The target was a DNA-binding transcriptional regulator of the MarR family, from Propionibacteriaceae.

Target sequence: MTTTADPRARELAQGLRRSVMRLARRLRQMHEESLGLTQNQLSLLGLLTRSGPRTVGQLAELEKVQPPAITRTVKALEQLGLAQRASDPEDGRRAVVEVTGRGREIVLADRRRRDLWLVERLAELTPEERRLLREASELLLRMADS

Starting minibinder sequence: SKPSLAELKADAYEIYKAMFKLIQILLEQYEANGGSFPDGDEDDKVSEDELKFAIDELAGLIEDHEQ

Computed backbone of the complex, before any changes:
Amino acid sequence: MTTTADPRARELAQGLRRSVMRLARRLRQMHEESLGLTQNQLSLLGLLTRSGPRTVGQLAELEKVQPPAITRTVKALEQLGLAQRASDPEDGRRAVVEVTGRGREIVLADRRRRDLWLVERLAELTPEERRLLREASELLLRMADS
Amino acid sequence: SKPSLAELKADAYEIYKAMFKLIQILLEQYEANGGSFPDGDEDDKVSEDELKFAIDELAGLIEDHEQ
């Protein structure tokens, strides 16, 4: 059993990390260009859409930032009509932040736009290149589940 | 011949799932290595927040495809 990674395996791992993060960054840049929202604003809206209502303290913990930063982002989203405060359904004394109907629409529209961008990139590839990507994707999923 | 939109969307969905899983693995390695990659490349420097943000974004894209 070797105690060090094969140089070729190390090189592959570095390349995969670089390629995947570059693609992820490109997808993220799409909404900054189209919505007029900052990354922090979209990230928080997305989190609320997935997780449901959360207190500012919970959001700060989840995002690994200090509460004042979350408070500023929430205030900006409230002024835009994309998030609002409500009573915590489990503890009516606490206020939670939740996405509004308009905020949810913006998150979903942004996701559809990013999805279309990738679809357009895939359409530009050859059939062989798409097949290679499908095979690579299957391998990565198997590797992650092993 | 040209792929259909449905076929392309299926391909995108598989790519999102693969990226999601790989980035989860990267986050585990990052955390296990004390907040860095063992042989990090400065041009591809990645932060914990960036990894978590990517995971959250991909989760949303995956969820939309599964609806």

All structures and outcomes described here were computed, and none was confirmed by experiment.

The first mutant of the binder combined L22->I and E50->L. In the first helix, L22 had rested against the target's L16 and V20, while E50, in the second helix, had formed salt bridges with target R25 and R28. The pair tended to worsen predicted binding. I22 shifted from target L16 to L140, and L50 lay against both arginines without balancing their charge, a plausible source of the loss. The starting design remained the running best.

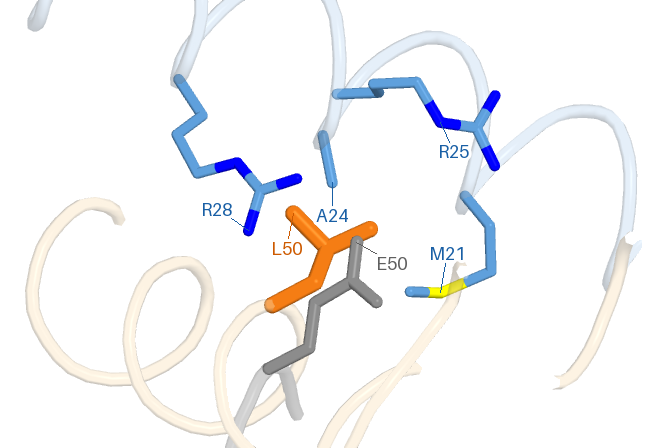
E50->L beside target M21, A24, R25 and R28, with the old side chain gray, the new one orange and target residues blue. In every panel, a dashed line is a polar contact in that particular model; a bond that most other predictions lack is treated as absent in the text.

The next mutant paired E50->Y with F53->K, replacing the same glutamate and a ring that had touched target Q39 and S43. Under these mutations, predicted binding was worse. Y50 met target M21 and R28, and K53 hydrogen-bonded to target N40. Both replacements of E50 had removed its salt bridges, suggesting that the arginines favored an acidic partner, although neither was tested alone.

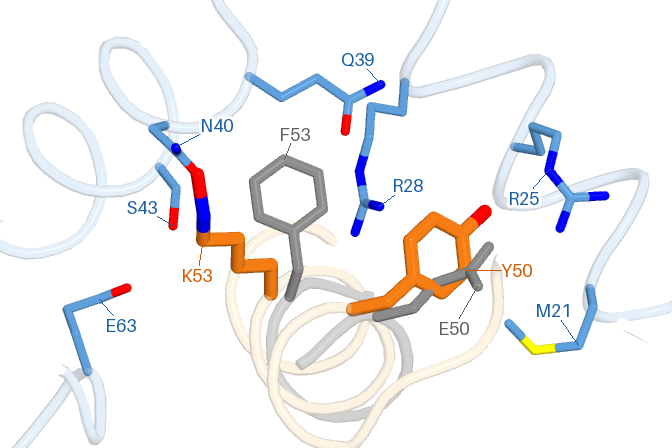
E50->Y and F53->K near target R25, R28, Q39, N40 and S43.

K52->L and D56->G altered the second helix, where K52 had grazed target K64 and D56 had paired with target R50 close to the acidic E63 of the target. The modelled interaction was essentially unaffected. L52 leaned on K64, and G56 kept a backbone hydrogen bond to R50. Losing an attraction and a repulsion together may have evened out.

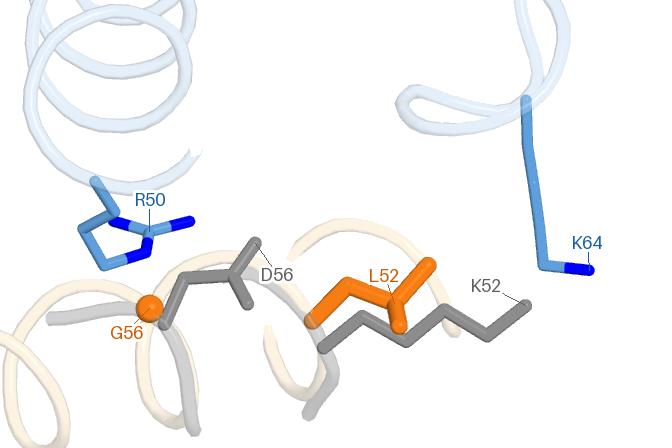
D56->G and K52->L beside target R50 and K64.

E14->L replaced a first-helix residue that only brushed target S137 and L141, and D41->G removed a loop salt bridge to target R18. This variant was predicted to engage the target more strongly than the running best did. L14 settled against target R134, S137 and E138, while G41 made no lasting contact. Leucine may have covered the target helix better, or glycine may have relaxed the loop. Both mutations were carried forward.

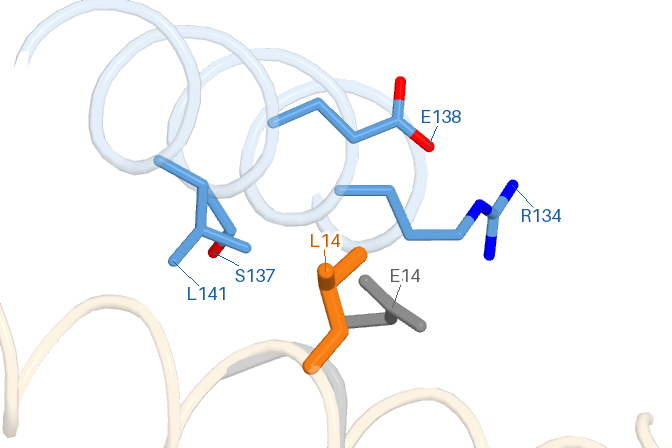
E14->L with target R134, S137, E138 and L141.

Next came L26->W and A54->L. In the first helix, L26 had touched target R17, and in the second, A54 had scarcely reached target A24. These mutations tended to leave predicted binding alone. W26 spread over target L16, R17, V20 and M21, and L54 reached target M21, A24 and R28. Some contacts elsewhere disappeared, perhaps offsetting the added surface, and the running best stayed in place.

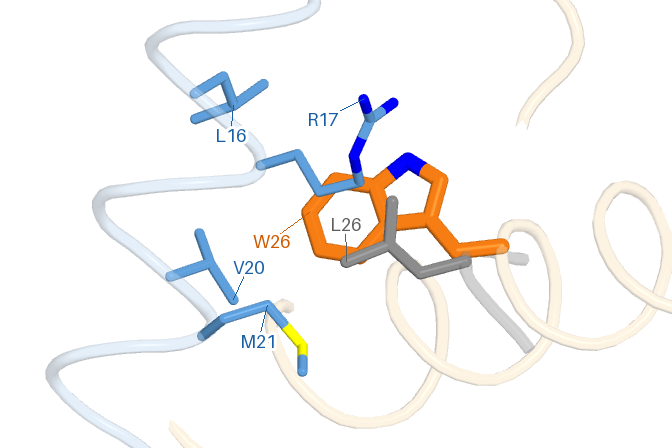
L26->W against target L16, R17, V20 and M21.

I25->V shortened a first-helix side chain that touched target A144, and D44->E lengthened a loop residue that formed salt bridges with target R17 and R18. Under this pair, computed binding was about the same. Neither new residue held a steady contact with the target, so the original contacts seemed to contribute little.

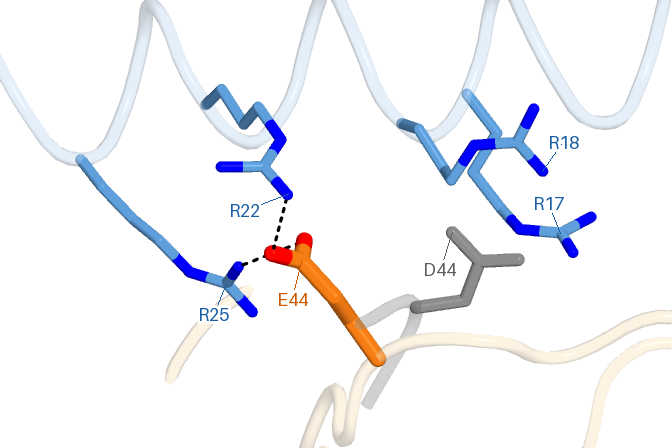
D44->E near target R17, R18, R22 and R25.

Another mutant carried A18->E and D56->E. A18 had sat against target S137 and L140, while D56 had bonded to target S43 and R50. The predicted interaction showed no real change. E18 touched target S137 and L141, and E56 kept the salt bridge to R50 while reaching target L47. Having accepted both glycine and glutamate, binder position 56 appeared permissive.

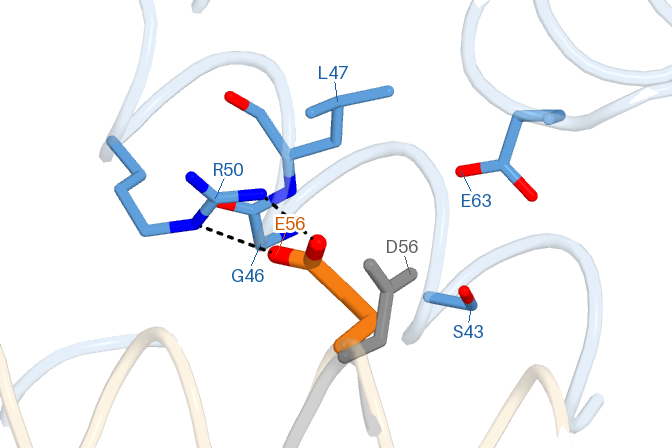
D56->E among target S43, G46, L47, R50 and E63.

K45->D and L51->I changed a loop residue with a backbone hydrogen bond to target R25 and a second-helix residue lying on target M21. In the model, this variant engaged the target about as strongly as the running best did. Both new side chains barely reached those partners. An acid placed near an arginine apparently offered little when no salt bridge formed.

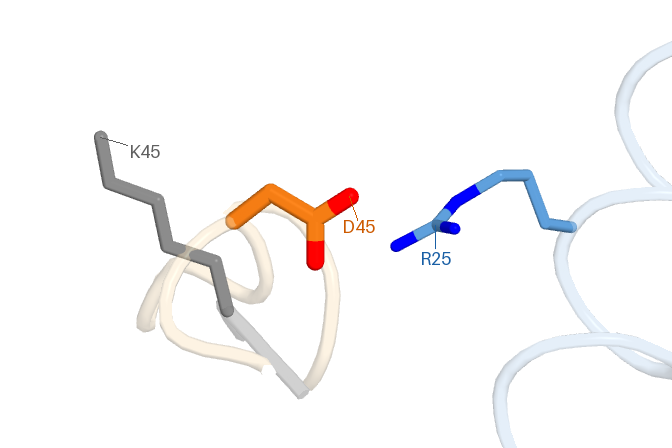
K45->D beside target R25.

L8->F and I25->L lay toward opposite ends of the first helix, where L8 had nestled against target V119, L122 and A123, and I25 against target A144. Together they tended to worsen predicted binding. F8 kept its partners and added target R130, while L25 still touched A144. The contacts did not explain the decline, though a rigid ring may have fitted this patch less well than leucine.

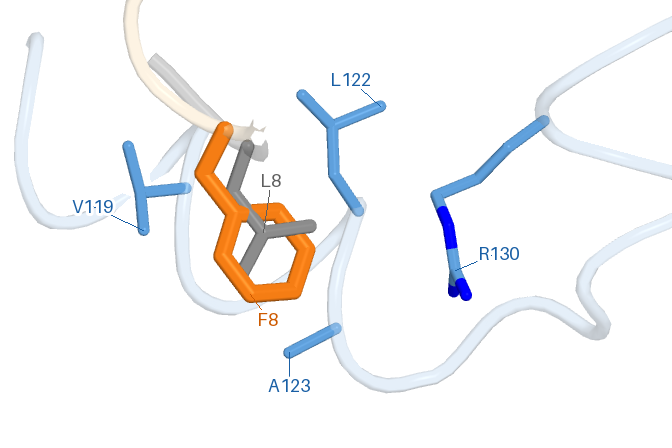
L8->F with target V119, L122, A123 and R130.

L8->F was then paired with L61->I, at a second-helix position that had rested on target R111. Under this combination, predicted binding was far worse. F8 again reached target R130, I61 moved to target R114, and binder D11 no longer lay against target R134. The repeated loss cast suspicion on F8, but isoleucine, which branches near the backbone and suits helices less well than leucine, may have added to it.

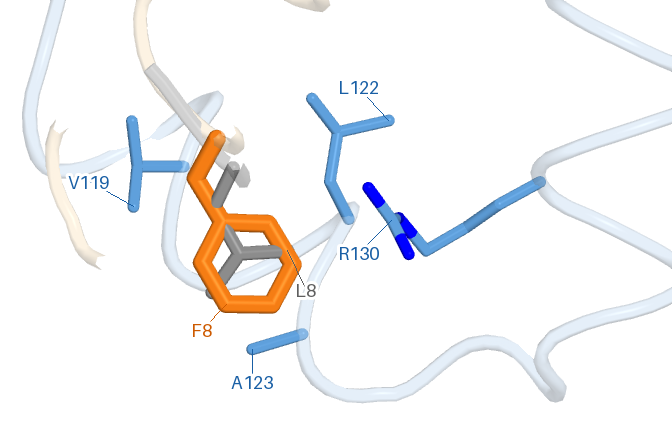
L8->F beside target V119, L122, A123 and R130 in the mutant that also carried L61->I.

A12->I enlarged a first-helix residue that faced target L118, and D43->Q neutralized a loop residue that hardly touched target R25. The modelled interaction suffered. I12 contacted target D115, L118 and V119, but binder K9 lost its salt bridge to D115 and binder Y16 no longer lay against that aspartate. Q43 only grazed target R18. The larger side chain at position 12 probably crowded its neighbors out of useful contacts.

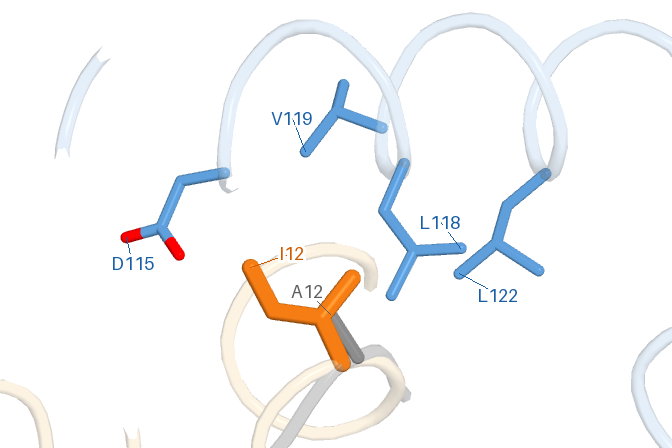
A12->I against target D115, L118, V119 and L122.

V46->A and A54->P replaced a loop valine resting on target M21 and a second-helix alanine just within reach of target A24. This variant was predicted to engage the target far less strongly than the running best did. A46 lost hold of M21, and although P54 touched A24, backbone hydrogen bonds from binder K45 and D56 disappeared. Proline lacks the amide hydrogen that a helix needs, so distortion was a likely cause, especially as leucine had been tolerated there.

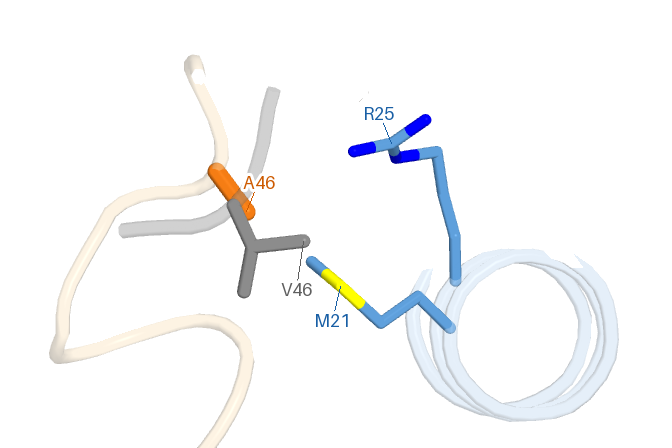
V46->A near target M21 and R25.

A18->M was combined with L61->I, changing residues that had touched target S137 and L140 and target R111, respectively. The pair tended to weaken predicted binding. M18 added target L141 and I61 added target R114, so lost packing at these positions was not the explanation. Position 18 had already accepted the larger glutamate, whereas I61 had now appeared in two weaker mutants, making it the likelier culprit.

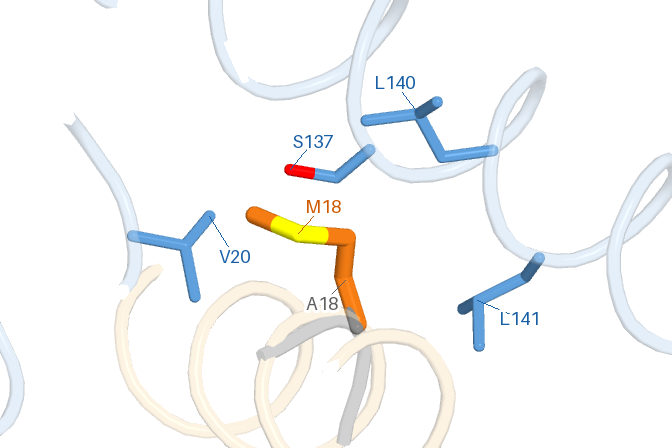
A18->M with target V20, S137, L140 and L141.

L26->Y and E57->M changed one residue in each helix. L26 had touched target R17, and E57 had lain against target R28. Under these mutations, predicted binding was better. Y26 hydrogen-bonded to the backbone of R17 and touched target V20, while M57 reached target A24, L27, R28 and R114. A flexible, nonpolar methionine plausibly suited this mix of hydrophobic residues and arginine stems, though its share of the gain was not isolated. The mutant became the running best.

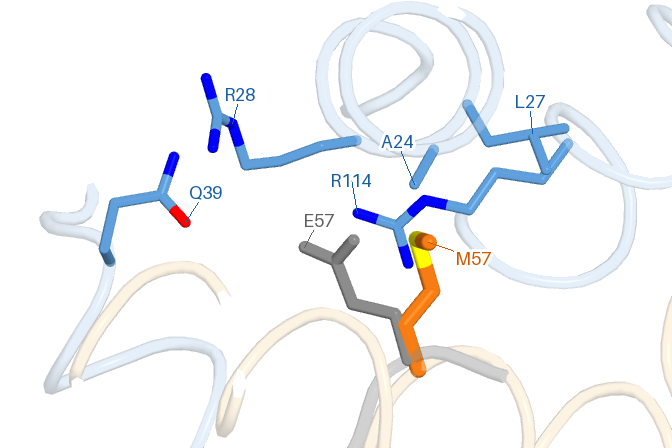
E57->M among target A24, L27, R28, Q39 and R114.

M19->F and K52->R were tried on this new background. In the first helix, M19 had fitted against target V20, L23, A24 and L27, while K52 had hydrogen-bonded to the backbone of target E63. The computed interaction suffered greatly. F19 retained only V20 and L23, and R52 sat close to the similarly charged K64 of the target. The ring probably could not follow the surface as methionine had, and charge repulsion may have compounded the problem.

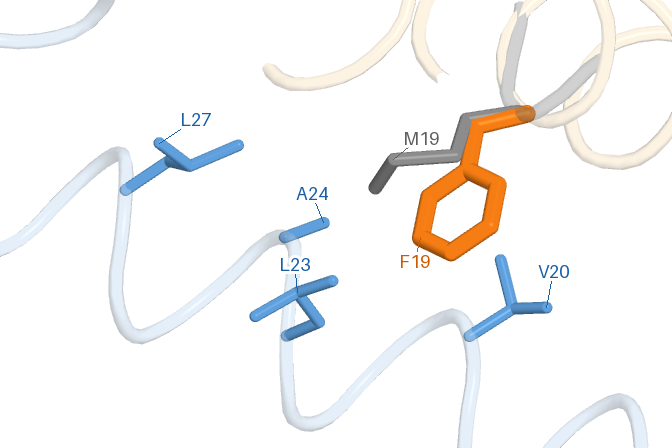
M19->F beside target V20, L23, A24 and L27.

F20->E altered a first-helix residue with no steady target contact, and Y26->W replaced the tyrosine bonded to the backbone of target R17. The variant was predicted to engage the target as strongly as the running best did. E20 stayed clear of the target, while W26 traded the hydrogen bond for wider contact, adding target L16 and M21. That bond therefore seemed replaceable, hinting that M57 had supplied much of the earlier gain. Y26 stayed in the running best.

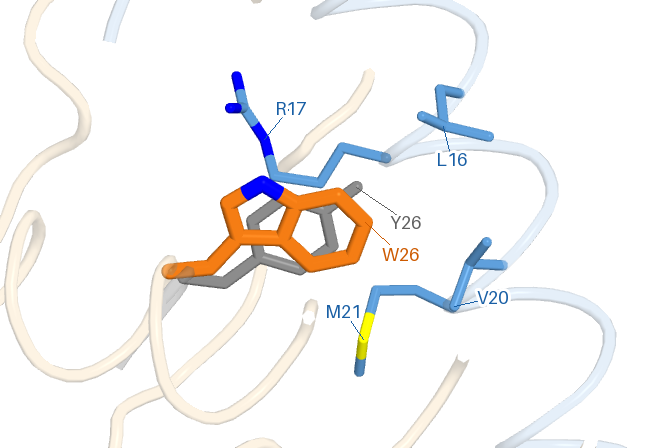
Y26->W against target L16, R17, V20 and M21.

D39->E and K45->Q both fell in the loop. D39 had contacted target R10 and Q14 and formed a salt bridge with target R17, while K45 had bonded through its backbone to target R25. The two tended to leave predicted binding unchanged. E39 kept only R10, and Q45 merely skimmed R25. As with binder D44, these polar loop contacts appeared dispensable, perhaps because water competes well for such groups.

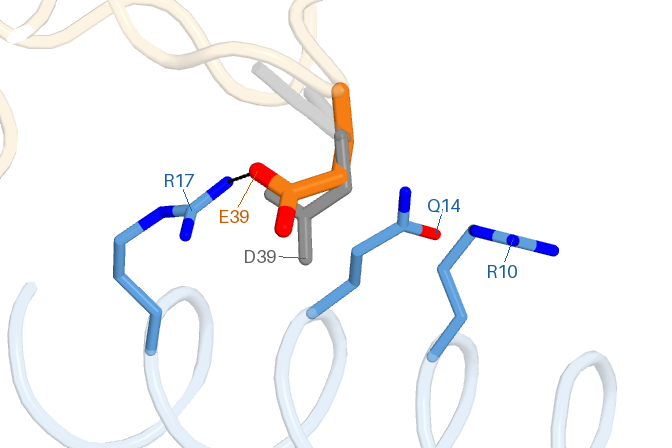
D39->E near target R10, Q14 and R17.

L5->W and K21->M changed the first helix, where L5 had lightly touched target V119 and K21 had lain across target L141 and A144. Under this pair, modelled binding was effectively unaffected. W5 reached target L116 and V119, and M21 of the binder added target L140. Extra nonpolar contact at these sites seemed to bring little benefit, and neither mutation was kept.

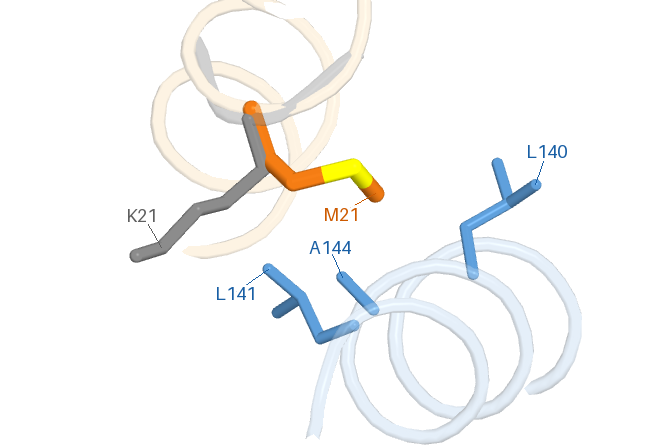
K21->M with target L140, L141 and A144.

L14->E restored the original glutamate in place of the leucine touching target R134, S137 and E138, and K21->E reversed the charge beside target L141 and A144. The predicted interaction was about the same. E14 again only brushed the target, and E21 kept both of the lysine's partners. Unless E21 compensated for a loss, L14 mattered less than its contacts suggested, and D41->G may have contributed to the earlier improvement.

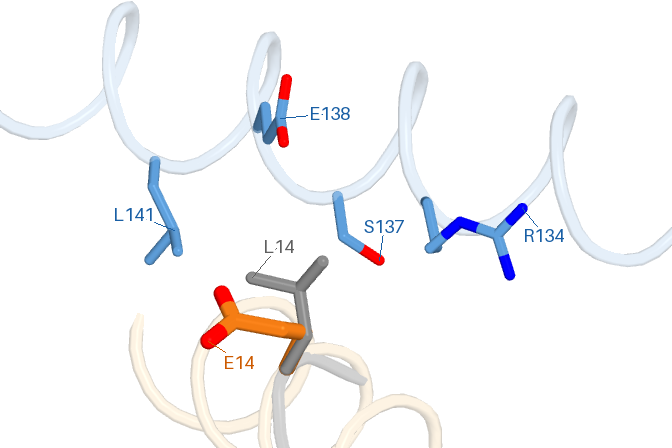
L14->E beside target R134, S137, E138 and L141.

The best design overall carried E14->L, L26->Y, D41->G and E57->M. Its predicted binding was far better than that of the starting design, and its interface was modelled with confidence.

Final minibinder sequence: SKPSLAELKADAYLIYKAMFKLIQIYLEQYEANGGSFPDGGEDDKVSEDELKFAIDMLAGLIEDHEQ

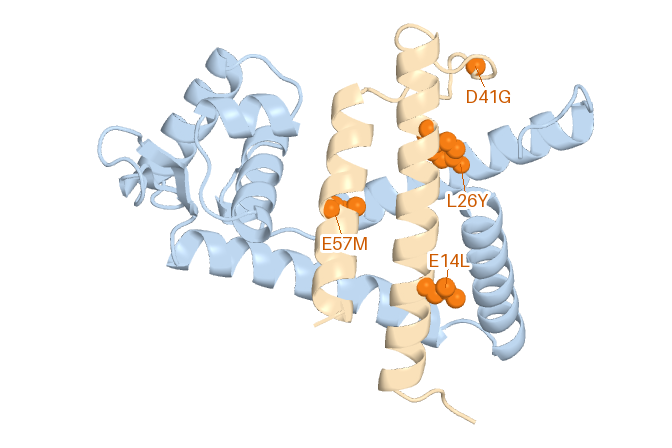
The final complex, with the target pale blue, the binder pale orange and side chains that differ from the start shown as orange spheres.

Because mutations came in pairs, the preferences of individual positions remained inferences. The predictions favored a first helix with closely fitted nonpolar side chains: leucine at 8 against target V119, L122 and A123, a small alanine at 12 against target L118, and flexible methionine at 19 against target V20, L23, A24 and L27. In the second helix they favored an acid at 50 for target R25 and R28, methionine at 57 reaching target A24 and L27, and leucine at 61 beside target R111 and R114. Tyrosine and tryptophan served about equally at binder position 26, and leucine at 14 with glycine at 41 helped as a pair.

Binder positions 21, 39, 44, 45 and 56 tolerated change, and added contacts alone were a poor guide to predicted binding. The models argued against phenylalanine at 8 or 19, bulk at 12, loss of the charge at 50, isoleucine at 61 and proline within the second helix.